The target is the ribonuclease P protein component from Micrococcales.

Target sequence: MLGRAHRVTHPDDFRAAVRKGRRATAEHAVIHRLRSPSADGPRFGVIVSKQVGSAVVRNRVRRRIQAVCAMAIADIPVPPTDLIVIRALPGAGEIDWDTLRAEIDGGVRRVVTA

Starting binder sequence: DDEDFEEELKSYIEDIKIIMREYMQARRNGDDEAARILFNYLIELIDEFIEFLRRHRRRRAREERN

Backbone model:
């Protein structure tokens, strides 16, 4: 998946991004942005709750969101101080790749430019 | 179980195909940066798939002993 340099790993960072971060809401995901001045590269985290579906469905949603995050490193100028946490909503397992990609990409762009 | 395994197997294969198509599109567009990132991600995804297969093989070996 994403290399360690671009991955949110600490539970506290996930919670802080969700609670305190700026947010953008798409139909099937919420994108949270928190600035962390000590970071030296953008970091992405993915939350997929059990309400999204079975373990297989959740793993697929996780992998797909991670793929969008990998592409975002090249395509979106996410500041190196940013932690981006993406929380999948119910229904994320039911939409196709192109729709999910567009929602996540758009959400990331919105939180980093606003 | 075997049903979950087959479902996840198909899911991995579909995702590998999606990323491969994205990679080929980036190549056709001459977008070398996107192609490089997608190729590296494709390799990581294939490694994850291989580990998924290895975990299943280990599970079956344990079940056969019991």
């Amino acid at each position: 998946m994403l290399g360690r340099a671009h991955r949110v790993t600490h539970p506290d960072d996930f919670r802080a991004a969700v609670r305190k971060g700026r947010r953008a809401t798409a139909e099937h995901a919420v994108i949270h942005r928190l600035r962390s001045p000590s970071a030296d590269g953008p970091r992405f985290g993915v939350i997929v709750s059990k309400q999204v579906g079975s373990a297989v469905v959740r793993n697929r949603v996780r992998r797909r969101i991670q793929a969008v995050c990998a592409m975002a490193i090249a395509d979106i100028p996410v500041p190196p101080t940013d932690l981006i946490v993406i929380r999948a909503l119910p229904g994320a397992g039911e939409i196709d790749w192109d729709t999910l990609r567009a929602e996540i990409d758009g959400g990331v762009r919105r939180v980093v430019t606003a | 179980d075997d049903e979950d395994f087959e479902e996840e197997l198909k899911s991995y294969i579909e995702d590998i195909k999606i990323i491969m198509r994205e990679y080929m599109q980036a190549r056709r567009n001459g977008d070398d940066e996107a192609a490089r990132i997608l190729f590296n991600y494709l390799i990581e995804l294939i490694d994850e798939f291989i580990e998924f297969l290895r975990r299943h093989r280990r599970r079956r070996a344990r079940e056969e002993r019991n």

All structures and outcomes are computed predictions, and none has been measured in a laboratory.

## Variant at position 48

Replacing E with W at binder position 48 lowers predicted affinity. On the binder's second helix, E48 forms a salt bridge with target R62, whereas W48 rests against target M1. The new nonpolar contact apparently does not repay the lost charge pairing, and the starting design remains the current lead.

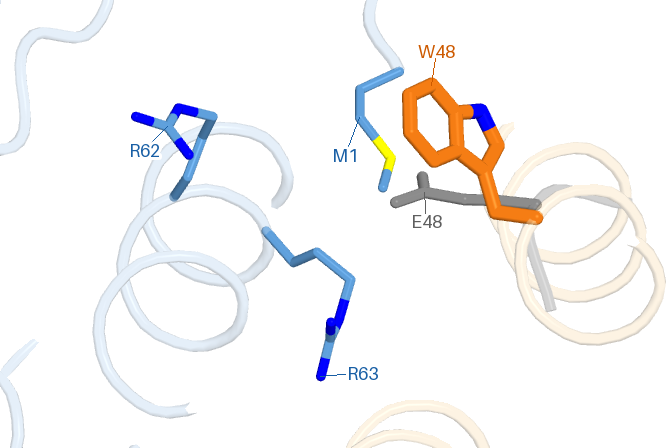
E to W at position 48 beside target M1, R62 and R63, with the old side chain gray, the new one orange and target residues blue. These views use one predicted model apiece and draw its polar contacts as dashes; only those that persist from model to model count as bonds in the text.

## Variant at position 18

With I to L at position 18, in the first helix, predicted binding is improved. Both side chains lie against target W97, but leucine branches farther from the backbone and may fit the indole better. An unfavorable approach between binder E22 and target D98 also disappears. This variant becomes the current lead.

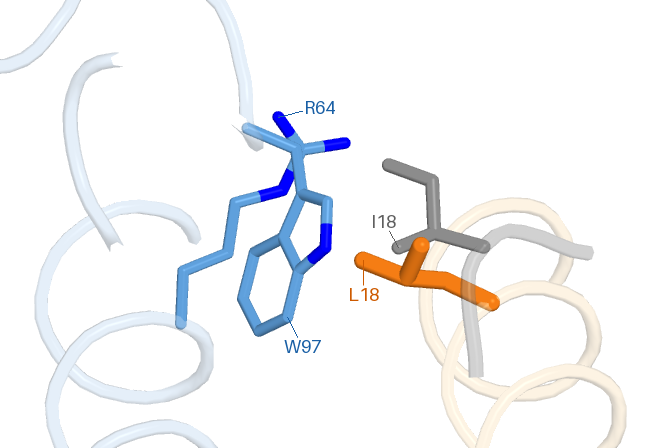
I to L at position 18, with target R64 and W97.

## Variant at position 12

Y to D at position 12 is predicted to be severely damaging. Y12 lies against target R63, and with D12 the binder cannot be placed reliably. Although aspartate complements arginine's charge, the site probably needs the broad surface of a ring. The replacement is dropped.

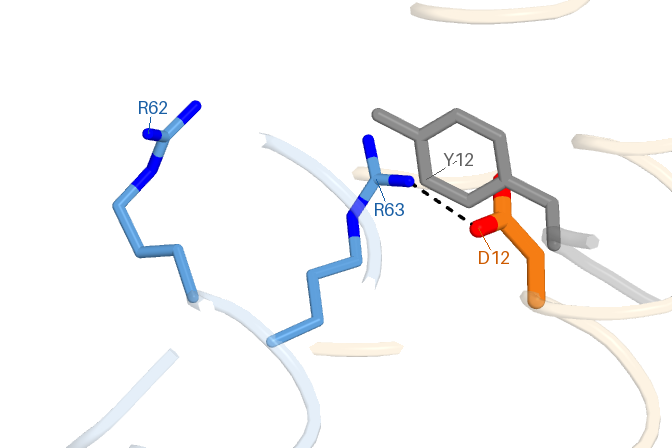
Y to D at position 12, with target R62 and R63.

## Variant at positions 8 and 12

Predicted affinity is higher with E to M at position 8 together with Y to F at position 12. E8 touches target V56, hydrogen bonds to N59 and pairs with R63; M8 trades the polar interactions for nonpolar contact with A55 and V56. F12 stays against target R63, which gains a backbone hydrogen bond with binder S11. Both replacements enter the current lead, though this variant cannot separate their effects.

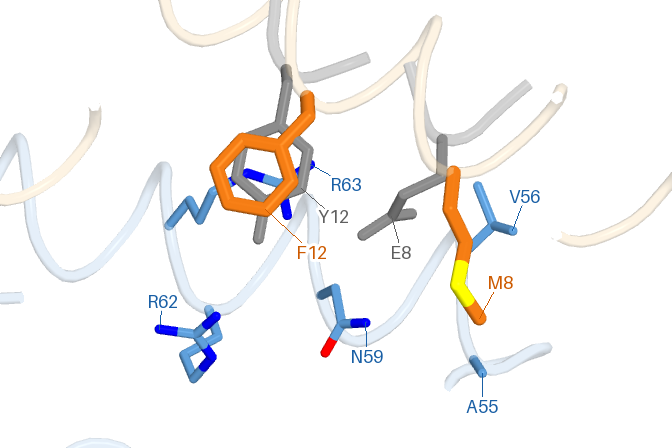
E to M at position 8 and Y to F at position 12, with target A55, V56, N59, R62 and R63.

## Variant at position 41

Y to R at position 41 sharply reduces predicted binding and is not kept. Y41 lies against target M1, Q66 and A67, and hydrogen bonds to Q66 and the R63 backbone. R41 preserves those bonds and adds another to the M1 backbone, but loses the packing with Q66 and A67. Hydrogen bonding thus seems insufficient without the ring, and positive charge may be unwelcome on this arginine-rich surface.

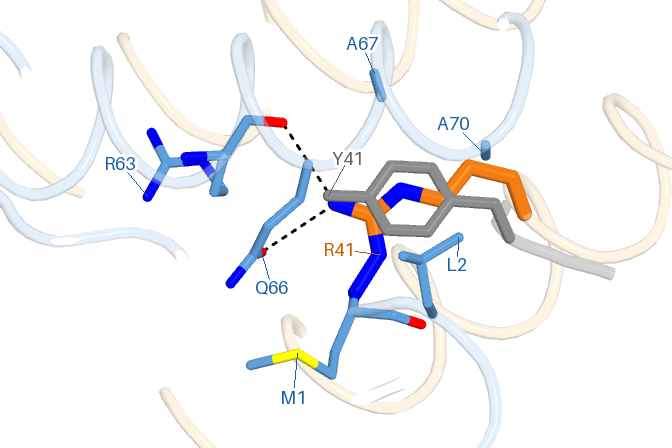
Y to R at position 41, with target M1, L2, R63, Q66, A67 and A70.

## Variant at position 45

For L to D at position 45, predicted affinity is much lower. L45 sits against target R63, which the shorter D45 hardly reaches, and binder M8 and L18 lose contact with target A55 and R64, respectively. Nonpolar bulk appears more useful here than an opposite charge, so L45 stays.

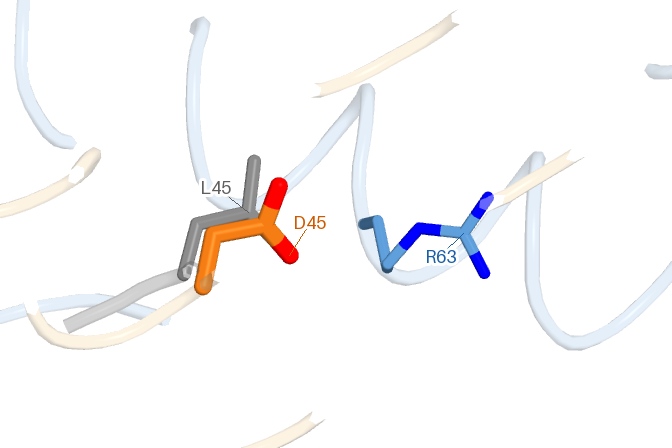
L to D at position 45, with target R63.

## Variant at positions 37 and 41

Combining I to F at position 37 with Y to I at position 41 is predicted to be very damaging. In the current lead, I37 covers target A70, I73 and A74, and Y41 sits beside Q66 and A67. The variant has no dependable binding geometry and is discarded. Crowding at 37 or loss of the ring at 41 could be responsible.

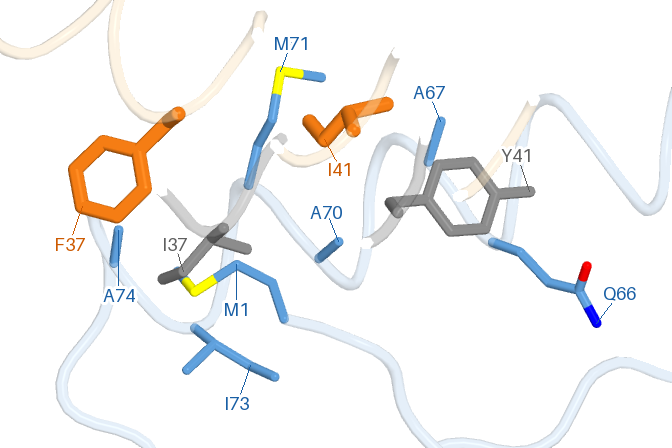
I to F at position 37 and Y to I at position 41, with target M1, Q66, A67, A70, M71, I73 and A74.

## Variant at positions 33 and 41

Predicted binding is greatly reduced by E to Y at position 33 with Y to Q at position 41, and neither is retained. Y33 touches target A74 as E33 does. Q41 gives up the tyrosine's packing and hydrogen bonds and meets only target A70, while binder M8, I19 and I37 also lose contacts. This suggests position 41 as the main cause, without isolating it.

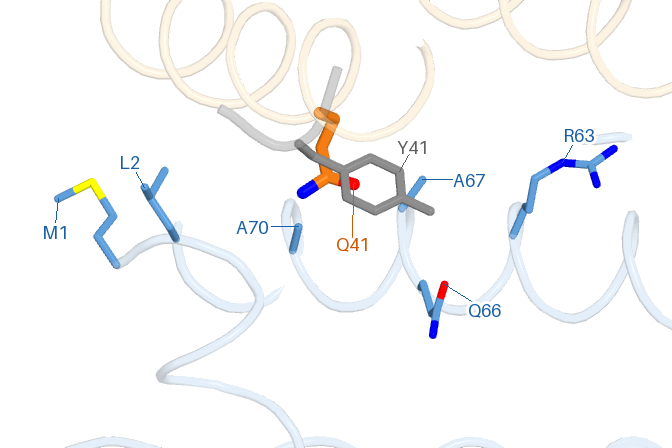
Y to Q at position 41, with target M1, L2, R63, Q66, A67 and A70.

## Variant at position 19

I to T at position 19 gives a far lower predicted affinity. I19 makes a nonpolar contact with target A67, and with T19 the binder's placement becomes uncertain. Threonine is smaller and polar, so it may cover this patch poorly or weaken the binder's own core. The current lead keeps I19.

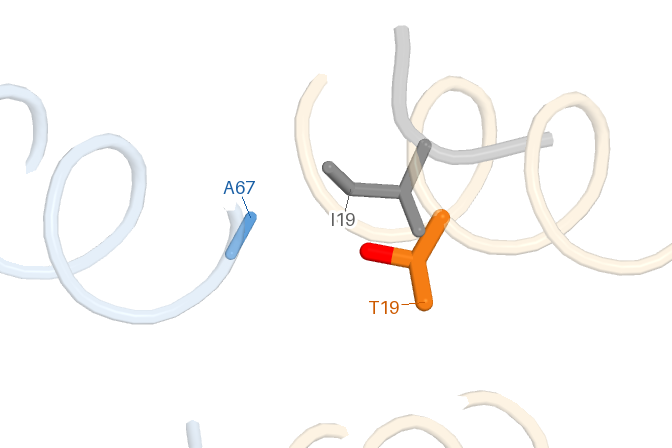
I to T at position 19, with target A67.

## Variant at position 45

L to Q at position 45 is predicted to be strongly damaging and is set aside. The leucine that lies along target R63 is gone, and no reliable complex emerges. Since neutral glutamine fares poorly just as aspartate does, the likely requirement is hydrophobic surface.

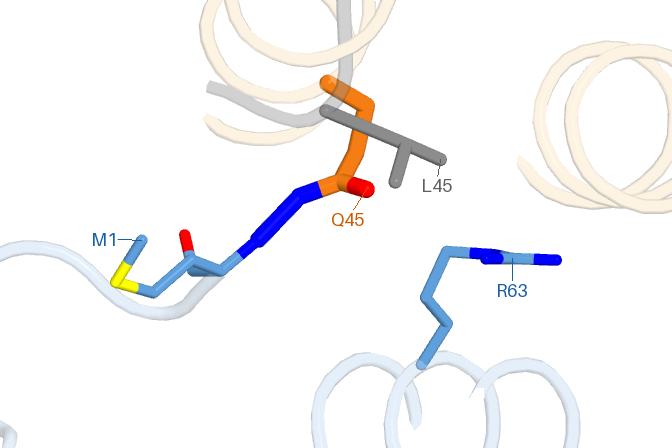
L to Q at position 45, with target M1 and R63.

## Variant at position 37

Predicted affinity rises with I to L at position 37, which joins the current lead. L37 meets the same target residues as I37: A70, I73 and A74. Elsewhere, binder E44 gains hydrogen bonds to the backbone of target M1 and G3, while binder M8 leaves target A55. The different branching may seat the second helix more favorably.

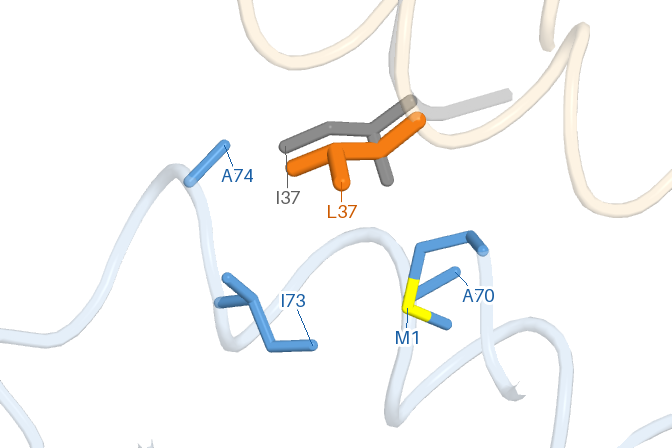
I to L at position 37, with target M1, A70, I73 and A74.

## Variant at position 33

E to K at position 33 is predicted to be tolerated. K33 keeps the contact with target A74 and extends to I73, while binder E44 exchanges its bond to the target M1 backbone for a salt bridge with R7. Charge seems to matter little at position 33, and the current lead retains E33.

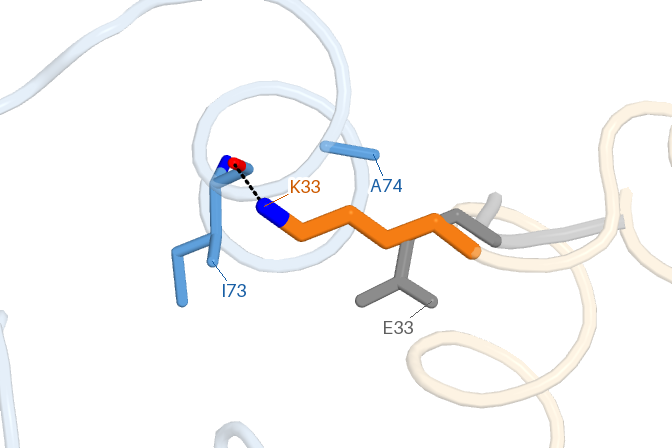
E to K at position 33, with target I73 and A74.

## Variant at position 38

After L to I at position 38, predicted binding is essentially unchanged. Either isomer rests against target M71, suggesting that this nonpolar contact accepts both shapes. Contacts lost by binder E7, D15 and E44 carry no evident cost, and L38 remains.

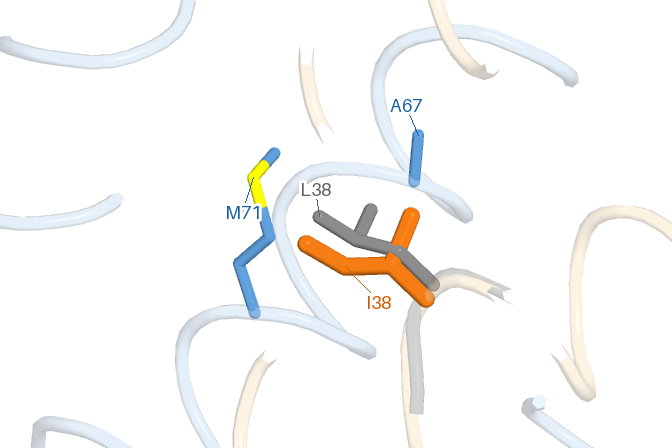
L to I at position 38, with target A67 and M71.

## Variant at positions 15 and 44

D to K at position 15, paired with E to Y at position 44, lowers predicted affinity substantially. D15 forms salt bridges with target R63 and R64, and E44 hydrogen bonds to the backbone of M1 and G3. The variant yields no trustworthy pose and is dropped. Repulsion between K15 and the arginines is plausible, but Y44 may also contribute.

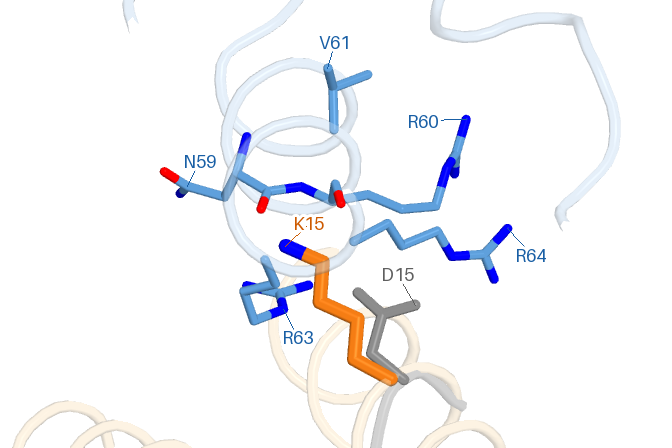
D to K at position 15, with the variant laid onto the earlier design's pose, beside target N59, R60, V61, R63 and R64.

## Variant at position 11

S to Y at position 11 markedly reduces predicted binding. S11 hydrogen bonds to target R63, whereas Y11 lies against V56 and R60. Binder E14 gains a salt bridge with target R60, but binder D15 and L18 lose packing with target R63 and R64. The large ring probably displaces the first helix, and S11 is retained.

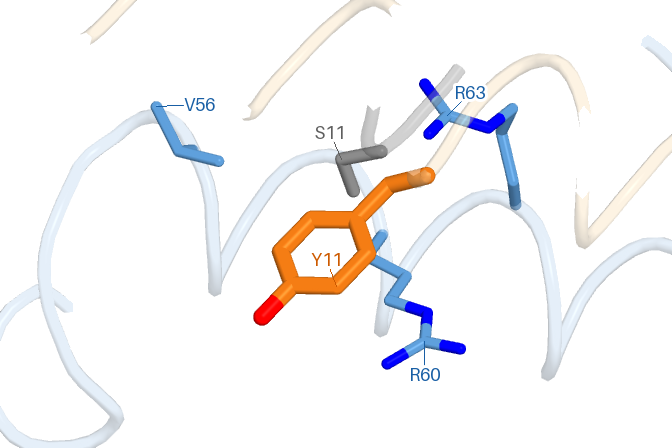
S to Y at position 11, with target V56, R60 and R63.

## Variant at position 34

A to K at position 34 is predicted to be advantageous. A34 only grazes target A74 and D75. K34 lays its aliphatic chain against M71 and A74 and forms a salt bridge with D75. These gains apparently outweigh its proximity to target R101 and the loss of binder E44's hydrogen bonds to the target backbone. K34 is carried into the current lead.

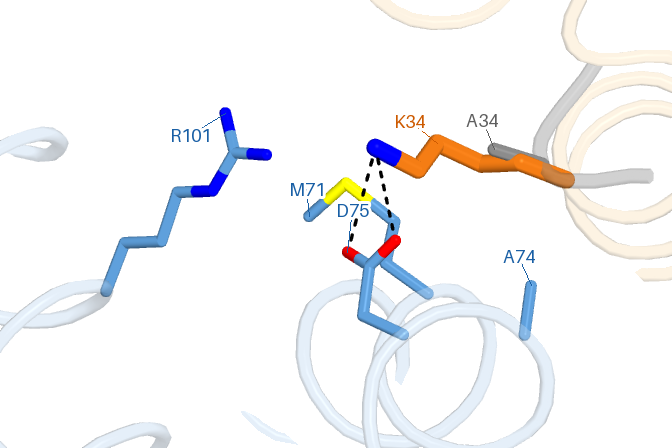
A to K at position 34, with target M71, A74, D75 and R101.

## Variant at position 41

Predicted affinity is about the same with Y to F at position 41. F41 loses the hydrogen bonds to target Q66 and the R63 backbone, but stays against Q66 and A67 and also touches M1. Alongside the earlier replacements here, this implies that the ring matters more than the hydroxyl. The current lead keeps Y41.

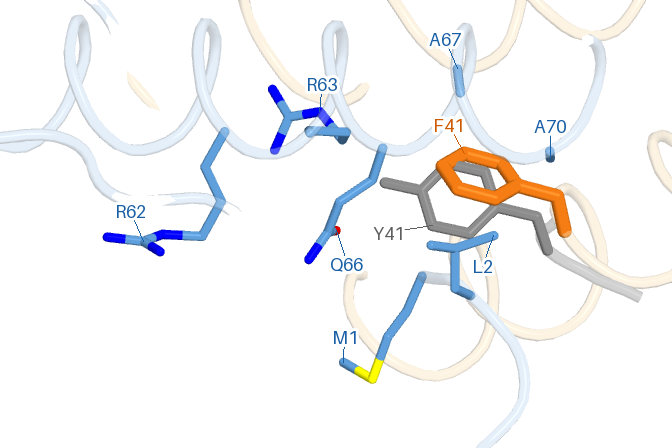
Y to F at position 41, with target M1, L2, R62, R63, Q66, A67 and A70.

## Variant at positions 7 and 11

E to Q at position 7 with S to M at position 11 is predicted to be highly damaging, and neither is adopted. In the current lead, E7 touches target V56 and S11 hydrogen bonds to R63; the variant's orientation is unresolved. As with tyrosine, a larger residue at 11 may fit badly, although an effect of Q7 cannot be excluded.

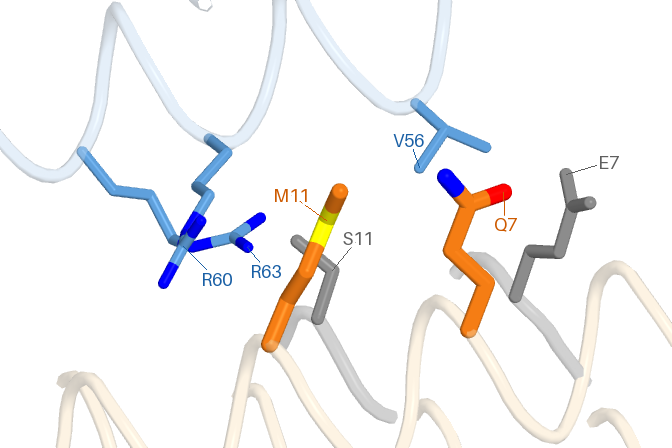
E to Q at position 7 and S to M at position 11, with target V56, R60 and R63.

## Variant at position 12

F to Y at position 12 leaves predicted binding effectively unchanged, so F12 stays. Both rings lie against target R63. Because this reversal costs nothing evident, the earlier joint gain at positions 8 and 12 probably comes mainly from M8.

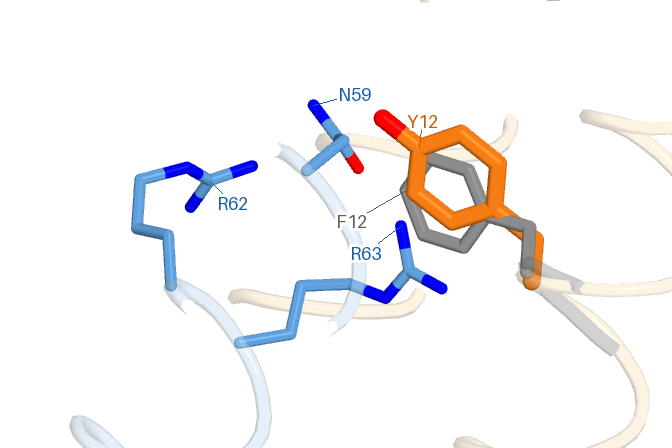
F to Y at position 12, with target N59, R62 and R63.

## Final design

The best design carries E to M at position 8, Y to F at position 12, I to L at positions 18 and 37, and A to K at position 34. Its predicted affinity is far higher than that of the starting design, and its interface is modelled with confidence.

Final binder sequence: DDEDFEEMLKSFIEDIKLIMREYMQARRNGDDEKARLLFNYLIELIDEFIEFLRRHRRRRAREERN

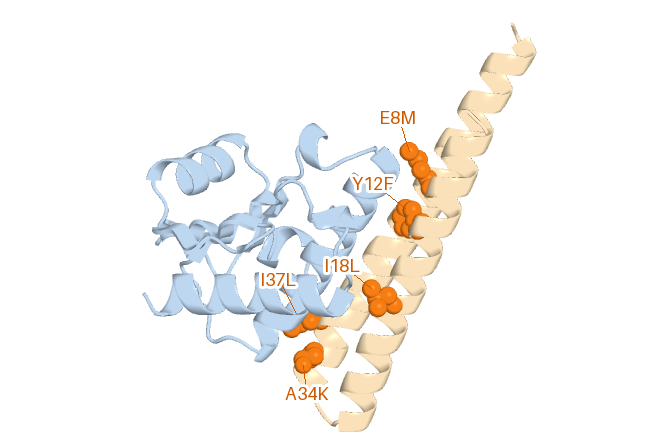
The final complex, with the target pale blue, the binder pale orange and side chains that differ from the start as orange spheres.

## What the target wants

The predictions favor a binder that surrounds target R63 with an aromatic ring at position 12, a small hydrogen-bonding serine at 11 and a hydrophobic leucine at 45. Acidic residues suit the places where they form salt bridges: binder E48 with target R62 and, on less direct evidence, binder D15 with R63 and R64.

The rest of the modelled interface is largely nonpolar. It favors an aromatic ring at 41 against target Q66 and A67, isoleucine at 19 against A67, leucine at 18 against W97, leucine at 37 over A70, I73 and A74, and probably methionine at 8 beside A55 and V56. Position 38 accepts leucine or isoleucine against target M71, and 33 accepts either charge. Lysine is favored at 34, where it reaches target D75.

The predictions argue against aspartate at 12, polar residues at 19 or 45, nonaromatic residues at 41, and bulk at 11 or 48. Despite the target's many arginines, adding negative charge is not expected to make up for lost packing.